The target is a protein containing a dinitrogenase iron-molybdenum cofactor biosynthesis domain. The site spans a few strands, parts of helices and the neighbouring loops, and it mixes nonpolar side chains, charged groups and exposed backbone.

Target sequence: MKVCIPIEGTMVSQHFGHTPEFLIVTIEDGKAVSRKVEKSPGHEPGLLPKLMASWGVTHVITGGLGRRALDMFEERNIRVISGVSGTADEALESFLGGKLVAGENMCDH

The binder is a nanobody of 122 residues, numbered sequentially rather than by an antibody scheme.

Starting sequence: QVQLQESGGGLVQAGGSLRLSCAVSGSIGYIVEMGWYRQAPGKQREFVASIFGGGSITYRDSVKGRFTISRDNAKNTVYLQMNSLKPEDTAVYYCNAHLGVAGGPFGVDQYWGQGTQVTVSS

The two are predicted to dock like this:
């Protein structure tokens, strides 16, 4: 399992495509084996879902994302949880604990 | 040992319905995610639907409005109600789960069922 969370500082970003950074956490054999912050390479349409797939991302936790990005994630079997707020660390802990509560995708129009 | 057991597959005419079940057996801590993937002959395995421990649900666009995922937490069982079936839905359907172990926030492992065949005839 590899989880990607778009972040603005310590907070879950409400705009996946415009976030300055991504928190990438790798879980293997039931253990967190790495935690890395990656800078966003830009806002080009379609770039970020392909990049996440190339990194082996399996799950995205975000405040919101565009419909095109959502479609591209689904095509690559990447699960997206949207409508998430608060700190990235709280979101990650809640997700891995089976307790993450999420609302509607804020960018789903 | 944790095991996932699918049931409910079979042969159905186009426009028909099937209900798949996936039961988790063995000693589990909690559910992070449970869902369904499918693989047709000569194609890559593709996501169908999932339900998260917190209650959020996701669907592949091509099944939205036709398939409904639900769960029974008391039985650790997930269901996929498949309505308005099309020949394109013909595949082996696999249950998939990400399950946590007690005592650790990062102790999440992935499990697969053996699969159940769904065949939709025209």
């Amino acid at each position: 399992m590899k989880v990607c969370i778009p972040i603005e500082g310590t907070m879950v970003s409400q705009h996946f495509g415009h976030t300055p950074e991504f928190l990438i956490v790798t879980i293997e054999d039931g253990k967190a084996v790495s935690r890395k912050v990656e800078k966003s390479p830009g806002h080009e349409p379609g770039l970020l879902p392909k990049l996440m797939a190339s990194w082996g991302v399996t799950h995205v936790i975000t405040g919101g994302l565009g419909r095109r990005a959502l479609d591209m994630f689904e095509e690559r079997n990447i699960r997206v949880i949207s409508g998430v707020s608060g700190t990235a660390d709280e979101a990650l802990e809640s997700f891995l604990g089976g307790k993450l509560v999420a609302g509607e995708n804020m960018c789903d129009h | 040992q944790v095991q996932l057991q699918e049931s409910g597959g079979g042969l159905v005419q186009a426009g028909g319905s099937l209900r798949l079940s996936c039961a988790v057996s063995g000693s589990i801590g909690y559910i992070v995610e449970m869902g369904w993937y499918r693989q047709a002959p000569g194609k890559q395995r593709e996501f169908v639907a999932s339900i998260f421990g917190g209650g959020s649900i996701t669907y592949r666009d091509s099944v939205k409005g036709r398939f409904t995922i639900s769960r029974d937490n008391a039985k650790n069982t997930v269901y996929l109600q498949m309505n308005s079936l099309k020949p394109e839905d013909t595949a082996v359907y696999y249950c998939n789960a990400h399950l946590g172990v007690a005592g650790g926030p990062f102790g999440v492992d992935q499990y697969w069922g053996q699969g159940t065949q769904v065949t939709v005839s025209s």

All structures and effects on binding here are computed, not measured.

At the start, the binder's CDR1 lies against target Phe95 to Gly98, CDR2 against His59, Ile81 and Phe95, and CDR3 against Met1, Gly30 and Leu96. Its framework meets target Arg67, Asn77 and Arg79. Each design is made from, and compared with, the best one so far, called the template.

## Design 1

Y30H+S56W+V108N makes the modelled interaction far weaker, and the starting sequence remains the template. No reliable pose emerges, so only the earlier contacts can guide us. Binder Tyr30 and Val108 both rest on target Leu96, and smaller or more polar replacements may cover that leucine poorly. A bulky tryptophan at CDR2 position 56 could also crowd target Ala102.

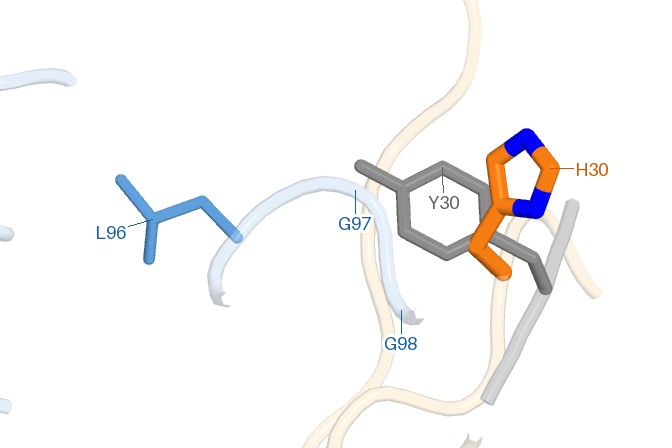
Y30H laid onto the template's pose by target Leu96, Gly97 and Gly98, with the old side chain gray, the new one orange and the target blue. Dashes in these pictures mark polar contacts in a single prediction; a bond that most other predictions lack is treated as absent in the text.

## Design 2

With Y30N+I31F+F106Y, the modelled interaction gets stronger, and all three substitutions enter the template. In CDR1, Asn30 keeps the hydrogen bond to the target's Leu96 backbone but packs only against Gly97, while Phe31 grazes Gly98 as isoleucine did. In CDR3, Tyr106 holds target Ala32 and Leu96 but loses Leu92. Framework Phe47 also stops packing on target Asn77. With less packing than before, the contacts do not explain the gain.

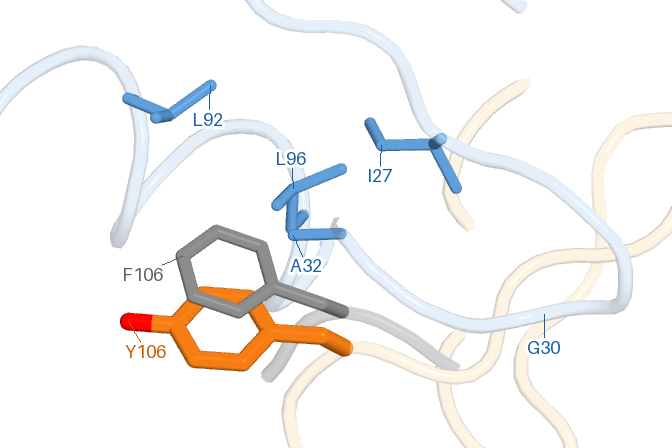
F106Y among target Ile27, Gly30, Ala32, Leu92 and Leu96.

## Design 3

S56I+H98F strengthens the modelled interaction, and the pair is carried forward. Where binder Ser56 only skimmed the surface, Ile56 lies against target Leu100, Val101 and Ala102, a nonpolar stretch that suits a branched hydrocarbon. In CDR3, Phe98 keeps the contact with target Met1 and adds His59, and binder Tyr106 now reaches target Ile27. Greater nonpolar burial is a likely cause, though the two substitutions cannot be credited separately.

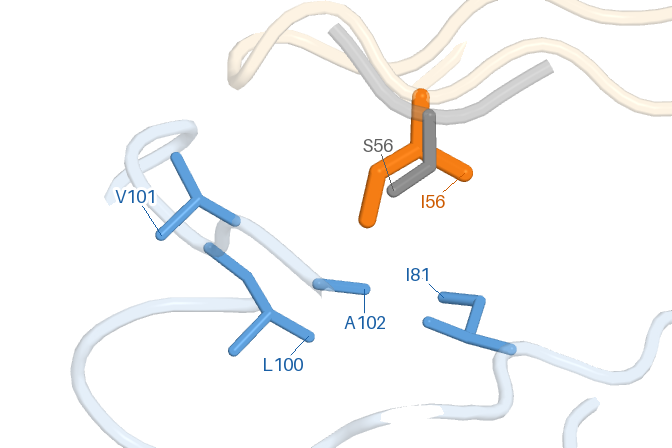
S56I beside target Ile81, Leu100, Val101 and Ala102.

## Design 4

E33N+Y59R+G107F leaves the modelled interaction much weaker, with no dependable pose. In the template, which is kept, binder Glu33 hydrogen-bonds to target His59 and forms a salt bridge with Arg79. Neutral asparagine cannot supply that charge. Phenylalanine may also overfill the space between binder position 107 and target Gly30. Binder Tyr59 only brushes target Glu74, so its part is unclear.

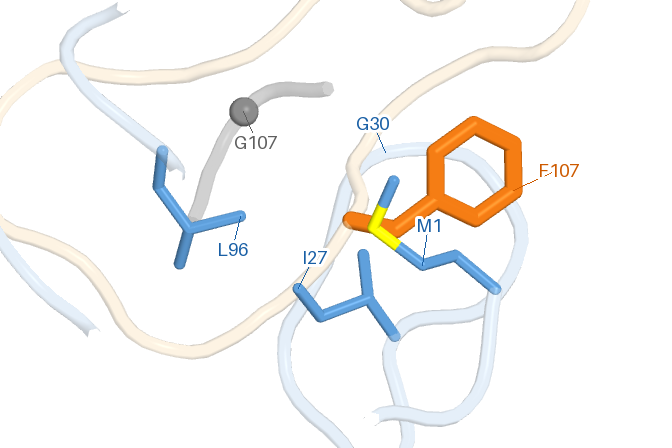
G107F laid onto the template's pose near target Met1, Ile27, Gly30 and Leu96.

## Design 5

After F98N+D109Q, the modelled interaction is essentially unchanged, and the template stands. Binder Asn98 keeps target Met1 but loses His59, and Gln109 gives up the aspartate's hydrogen bond to the target's Gly30 backbone. Binder Tyr37 and Tyr106 also lose some packing. These losses may be offset as binder Glu33 settles against His59 and Val108 forms a backbone hydrogen bond with Gly30.

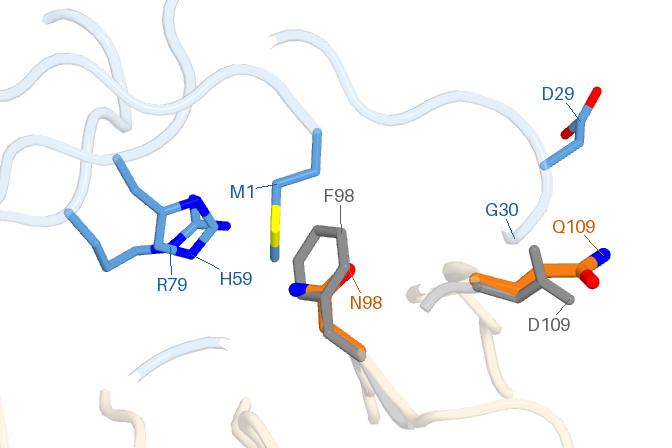
F98N and D109Q with target Met1, Asp29, Gly30, His59 and Arg79.

## Design 6

For F31D+S50R+G54L, the modelled interaction weakens sharply, so none is kept. The binder cannot be placed with confidence. In the template, CDR2 Gly54 makes a backbone hydrogen bond with target Gly98, a close approach that a leucine might obstruct. Arginine at binder position 50 would bring positive charge near target Arg79, and aspartate at 31 would put a charge beside Gly98.

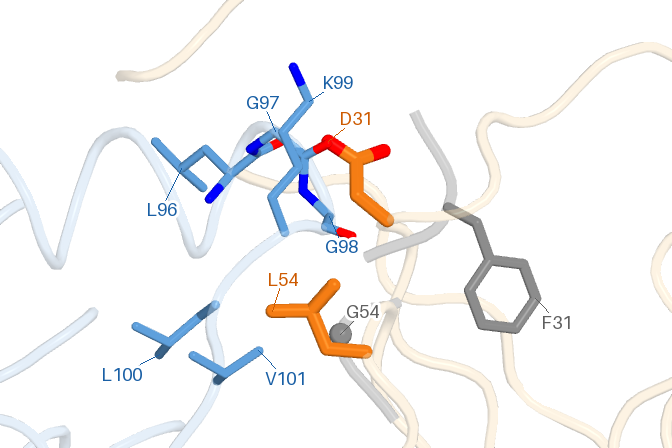
G54L and F31D laid onto the template's pose along target Leu96 to Val101.

## Design 7

N30Y+P105D+V108S gives a far weaker modelled interaction and no trustworthy pose, and is set aside. Tyrosine at binder position 30 fitted in the starting design, so suspicion leans toward CDR3. There, Asp105 replaces a rigid proline with a charge near target Leu96, and Ser108 removes a valine that covers target Met1.

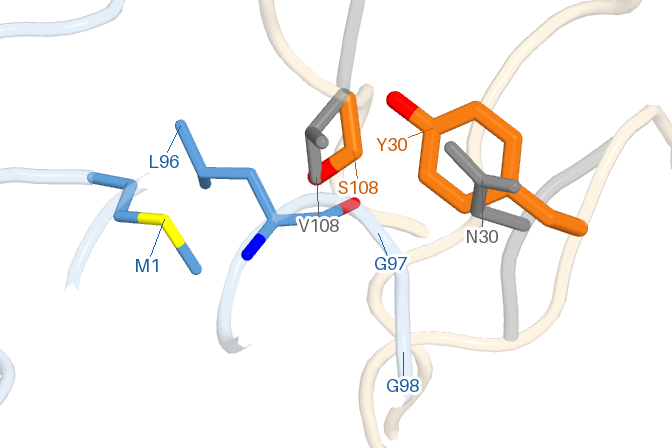
V108S and N30Y laid onto the template's pose by target Met1, Leu96, Gly97 and Gly98.

## Design 8

The modelled interaction is much weaker with N30D+I56M+Y106F, and the template stays. Binder Asp30 still touches target Gly97 but loses the hydrogen bond to the Leu96 backbone, plausibly because aspartate cannot donate one as asparagine and tyrosine can. Met56 trades target Leu100 and Val101 for Ile81, keeping Ala102. Phe106 retains only Leu96, and binder Tyr37 no longer packs on target Arg79. Any of these losses could contribute.

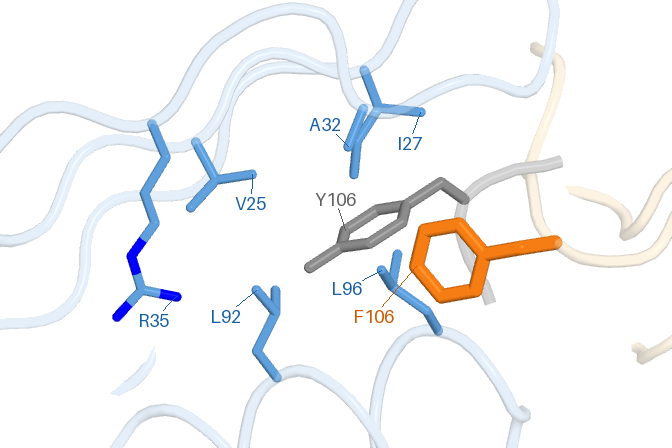
Y106F with target Val25, Ile27, Ala32, Arg35, Leu92 and Leu96.

## Design 9

F52Y+F98H+Y106G greatly weakens the modelled interaction and is dropped. Lacking a side chain, binder Gly106 gives up all packing against target Ile27, Ala32 and Leu96. In CDR2, Tyr52 keeps target Ile81 and Phe95 but loses His59 and Arg79, while binder His98 also loses His59. Stripping the ring from position 106 is a plausible cause, but is not tested alone.

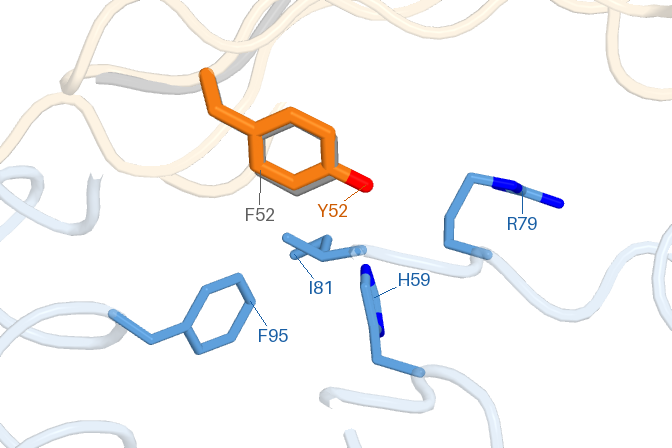
F52Y against target His59, Arg79, Ile81 and Phe95.

## Design 10

G53Y+T58E+Y59W brings a large fall in the strength of the modelled interaction, and the template is retained. No convincing pose is found. The three original CDR2 residues make only glancing contact: Gly53 with target Gly98, Thr58 with Arg79 and Val80, and Tyr59 with Glu74. Those contacts explain little, though larger side chains might crowd the interface or reshape the loop.

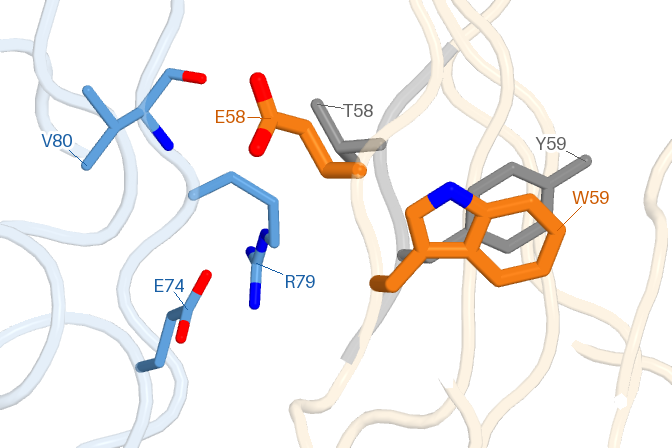
T58E and Y59W near target Glu74, Arg79 and Val80.

## Design 11

With S50D+G54T, the modelled interaction becomes far weaker and the pose uncertain, so neither is adopted. Aspartate at binder position 50 might seem a match for target Arg79, but it would add a second negative charge near binder Glu33. Threonine may disturb the backbone bond from binder position 54 to target Gly98. Design 6 changes the same two positions, so their effects remain entangled.

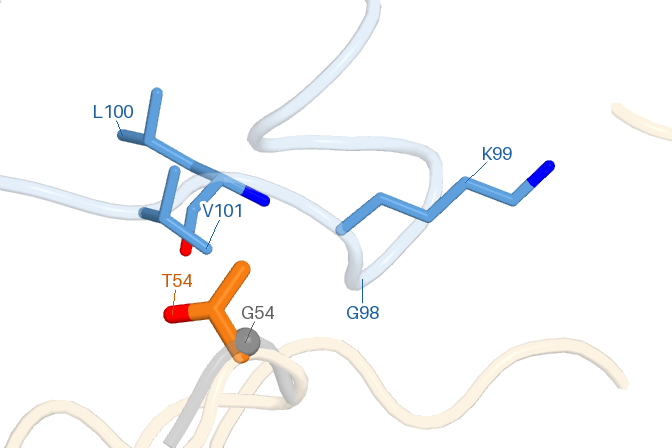
G54T laid onto the template's pose beside target Gly98, Lys99, Leu100 and Val101.

## Design 12

Under F52W+Y106M+G107K, the modelled interaction weakens greatly, leaving the template in place. No pose is well supported. Binder Phe52 sits among target His59, Arg79, Ile81 and Phe95, where tryptophan may be too large. In CDR3, the design also removes the ring covering target Ile27, Ala32 and Leu96, and puts a long, charged lysine next to Gly30.

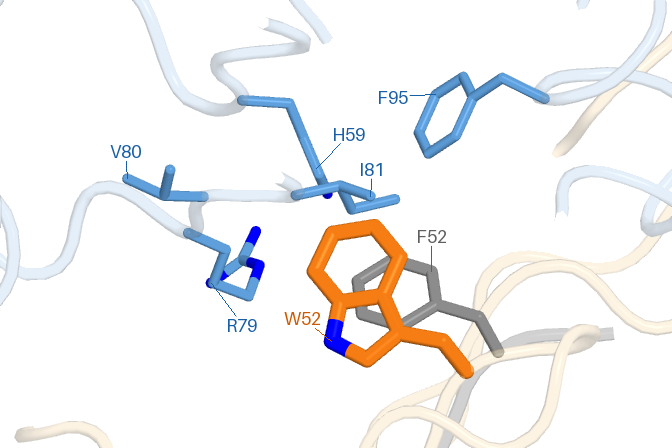
F52W with target His59, Arg79, Val80, Ile81 and Phe95.

## Design 13

I28V+Q110E makes the modelled interaction weaker and is not carried forward. Neither CDR1 position 28 nor CDR3 position 110 touches the target consistently, before or after, so contacts offer no explanation. An indirect effect on loop shape or charge is possible.

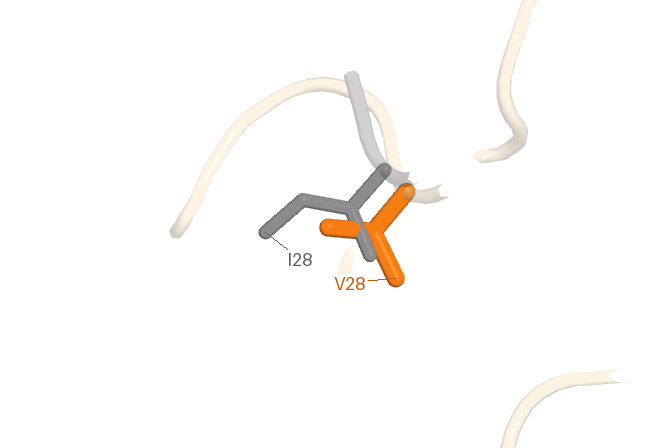
I28V, with no target residue close enough to be drawn.

## Design 14

F52Y+F98D+P105H produces a much weaker modelled interaction, without a reliable pose, and the template holds. Binder Asp98 would place a charge against target Met1, which phenylalanine, histidine and asparagine have each contacted. Tyr52 adds a hydroxyl to a closely packed spot, as in design 9, and His105 removes a proline that may brace CDR3 near target Leu96.

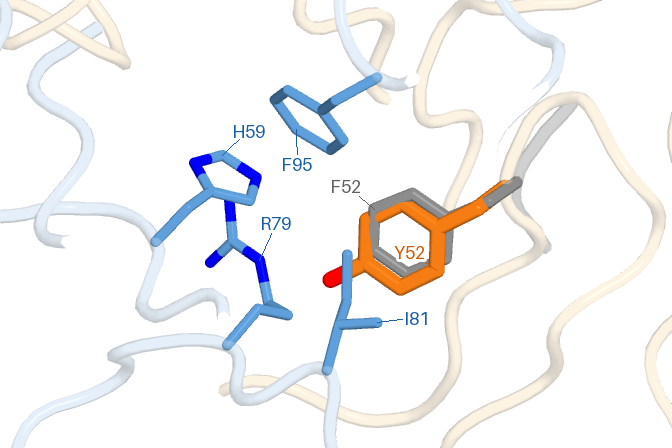
F52Y laid onto the template's pose among target His59, Arg79, Ile81 and Phe95.

## Design 15

The modelled interaction gets far weaker with E33Y+F98D+P105V, so these substitutions are left behind. The binder's placement is uncertain. Tyr33 replaces the acid that pairs with target His59 and Arg79 with a bulky neutral ring. As in design 14, binder position 98 becomes aspartate and Pro105 is lost, and either could be costly.

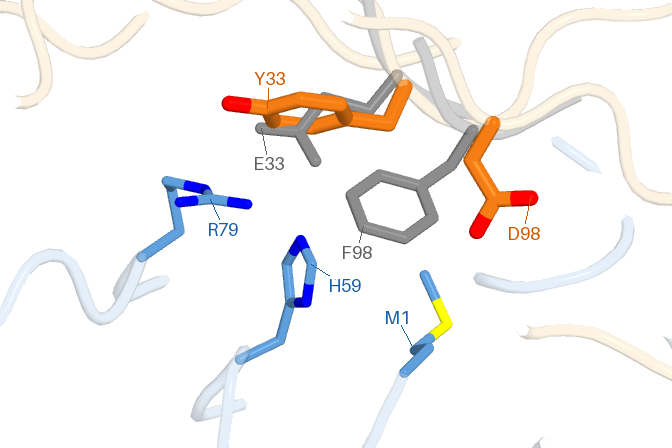
E33Y and F98D laid onto the template's pose by target Met1, His59 and Arg79.

## Design 16

V108S+D109Q weakens the modelled interaction by a wide margin, yields no dependable pose and is discarded. Binder Val108 packs against target Met1 in the template, and Asp109 bonds to the Gly30 backbone. Because Gln109 is tolerated in design 5, losing the nonpolar valine is the likelier problem. That design also carries F98N, however, so the comparison is imperfect.

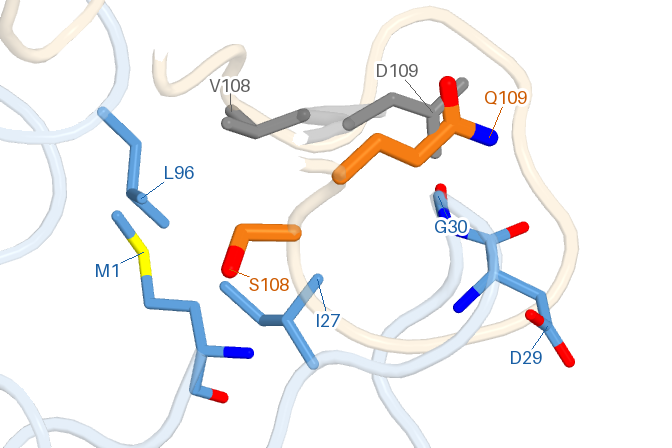
V108S and D109Q laid onto the template's pose near target Met1, Ile27, Asp29, Gly30 and Leu96.

## Design 17

With A102P+G104V+D109S, the modelled interaction grows stronger, and this becomes the template. Binder Pro102 makes no lasting target contact, Val104 just reaches target Gly30, and Ser109 loses the aspartate's hydrogen bond to that glycine.

The new bonds form elsewhere in CDR3. Binder Tyr106 now hydrogen-bonds to and packs against target Glu93, and Val108 bonds backbone to backbone with Gly30. Meanwhile, target Arg79 loses its salt bridge with binder Glu33 and its packing with Tyr37 and Phe52. Proline and valine restrict the backbone, so they may favor a better-fitting loop shape, though no substitution is isolated.

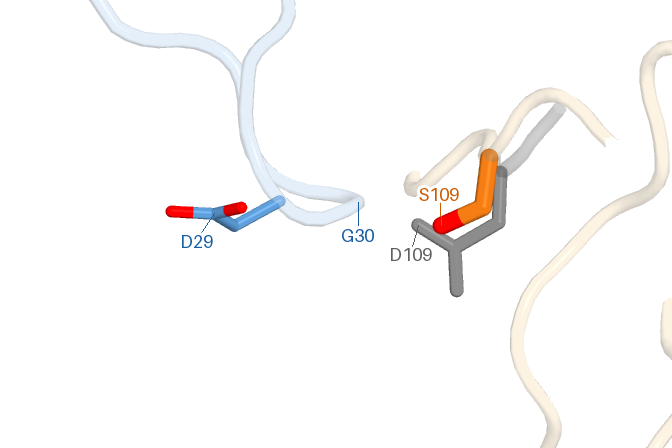
D109S beside target Asp29 and Gly30.

## The final design

Design 17 is the best overall, with a confidently predicted interface and a modelled interaction far stronger than at the start. It carries Y30N+I31F+S56I+H98F+A102P+G104V+F106Y+D109S.

Final sequence: QVQLQESGGGLVQAGGSLRLSCAVSGSIGNFVEMGWYRQAPGKQREFVASIFGGGIITYRDSVKGRFTISRDNAKNTVYLQMNSLKPEDTAVYYCNAFLGVPGVPYGVSQYWGQGTQVTVSS

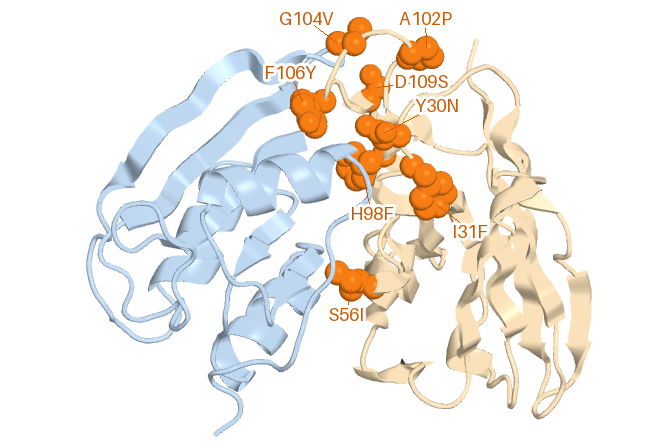
The final complex, with the target pale blue, the binder pale orange and the side chains that differ from the start as orange spheres.

## What this target wants

The predictions favor nonpolar cover for the target's greasy patches. Binder Val32 meets Phe95 and Leu96, Phe52 meets His59, Ile81 and Phe95, and Ile56 meets Leu100 to Ala102. Binder Phe98 and Val108 share target Met1, although a neutral polar residue can be tolerated at 98. Tyrosine suits position 106, where it can both cover target Leu96 and bond to Glu93.

Polar contacts complete the interface. The predictions favor a hydrogen-bond donor at binder position 30 for the target's Leu96 backbone, glutamate at 33 for His59, and backbone bonds from Gly54 to target Gly98 and from Val108 to target Gly30. In the framework, Tyr37 bonds to target Arg79, the Arg45 and Phe47 backbones bond to Asn77, and Asp61 pairs with Arg67. These framework residues are never varied, so their importance is untested.

The predictions disfavor bulk in place of binder Gly53, Gly54 or Gly107, larger rings at 52, aspartate at 30 or 98, small polar residues at 108, and loss of Pro105 or the ring at 106. Every design changes several residues at once, so these are tendencies rather than separately established effects.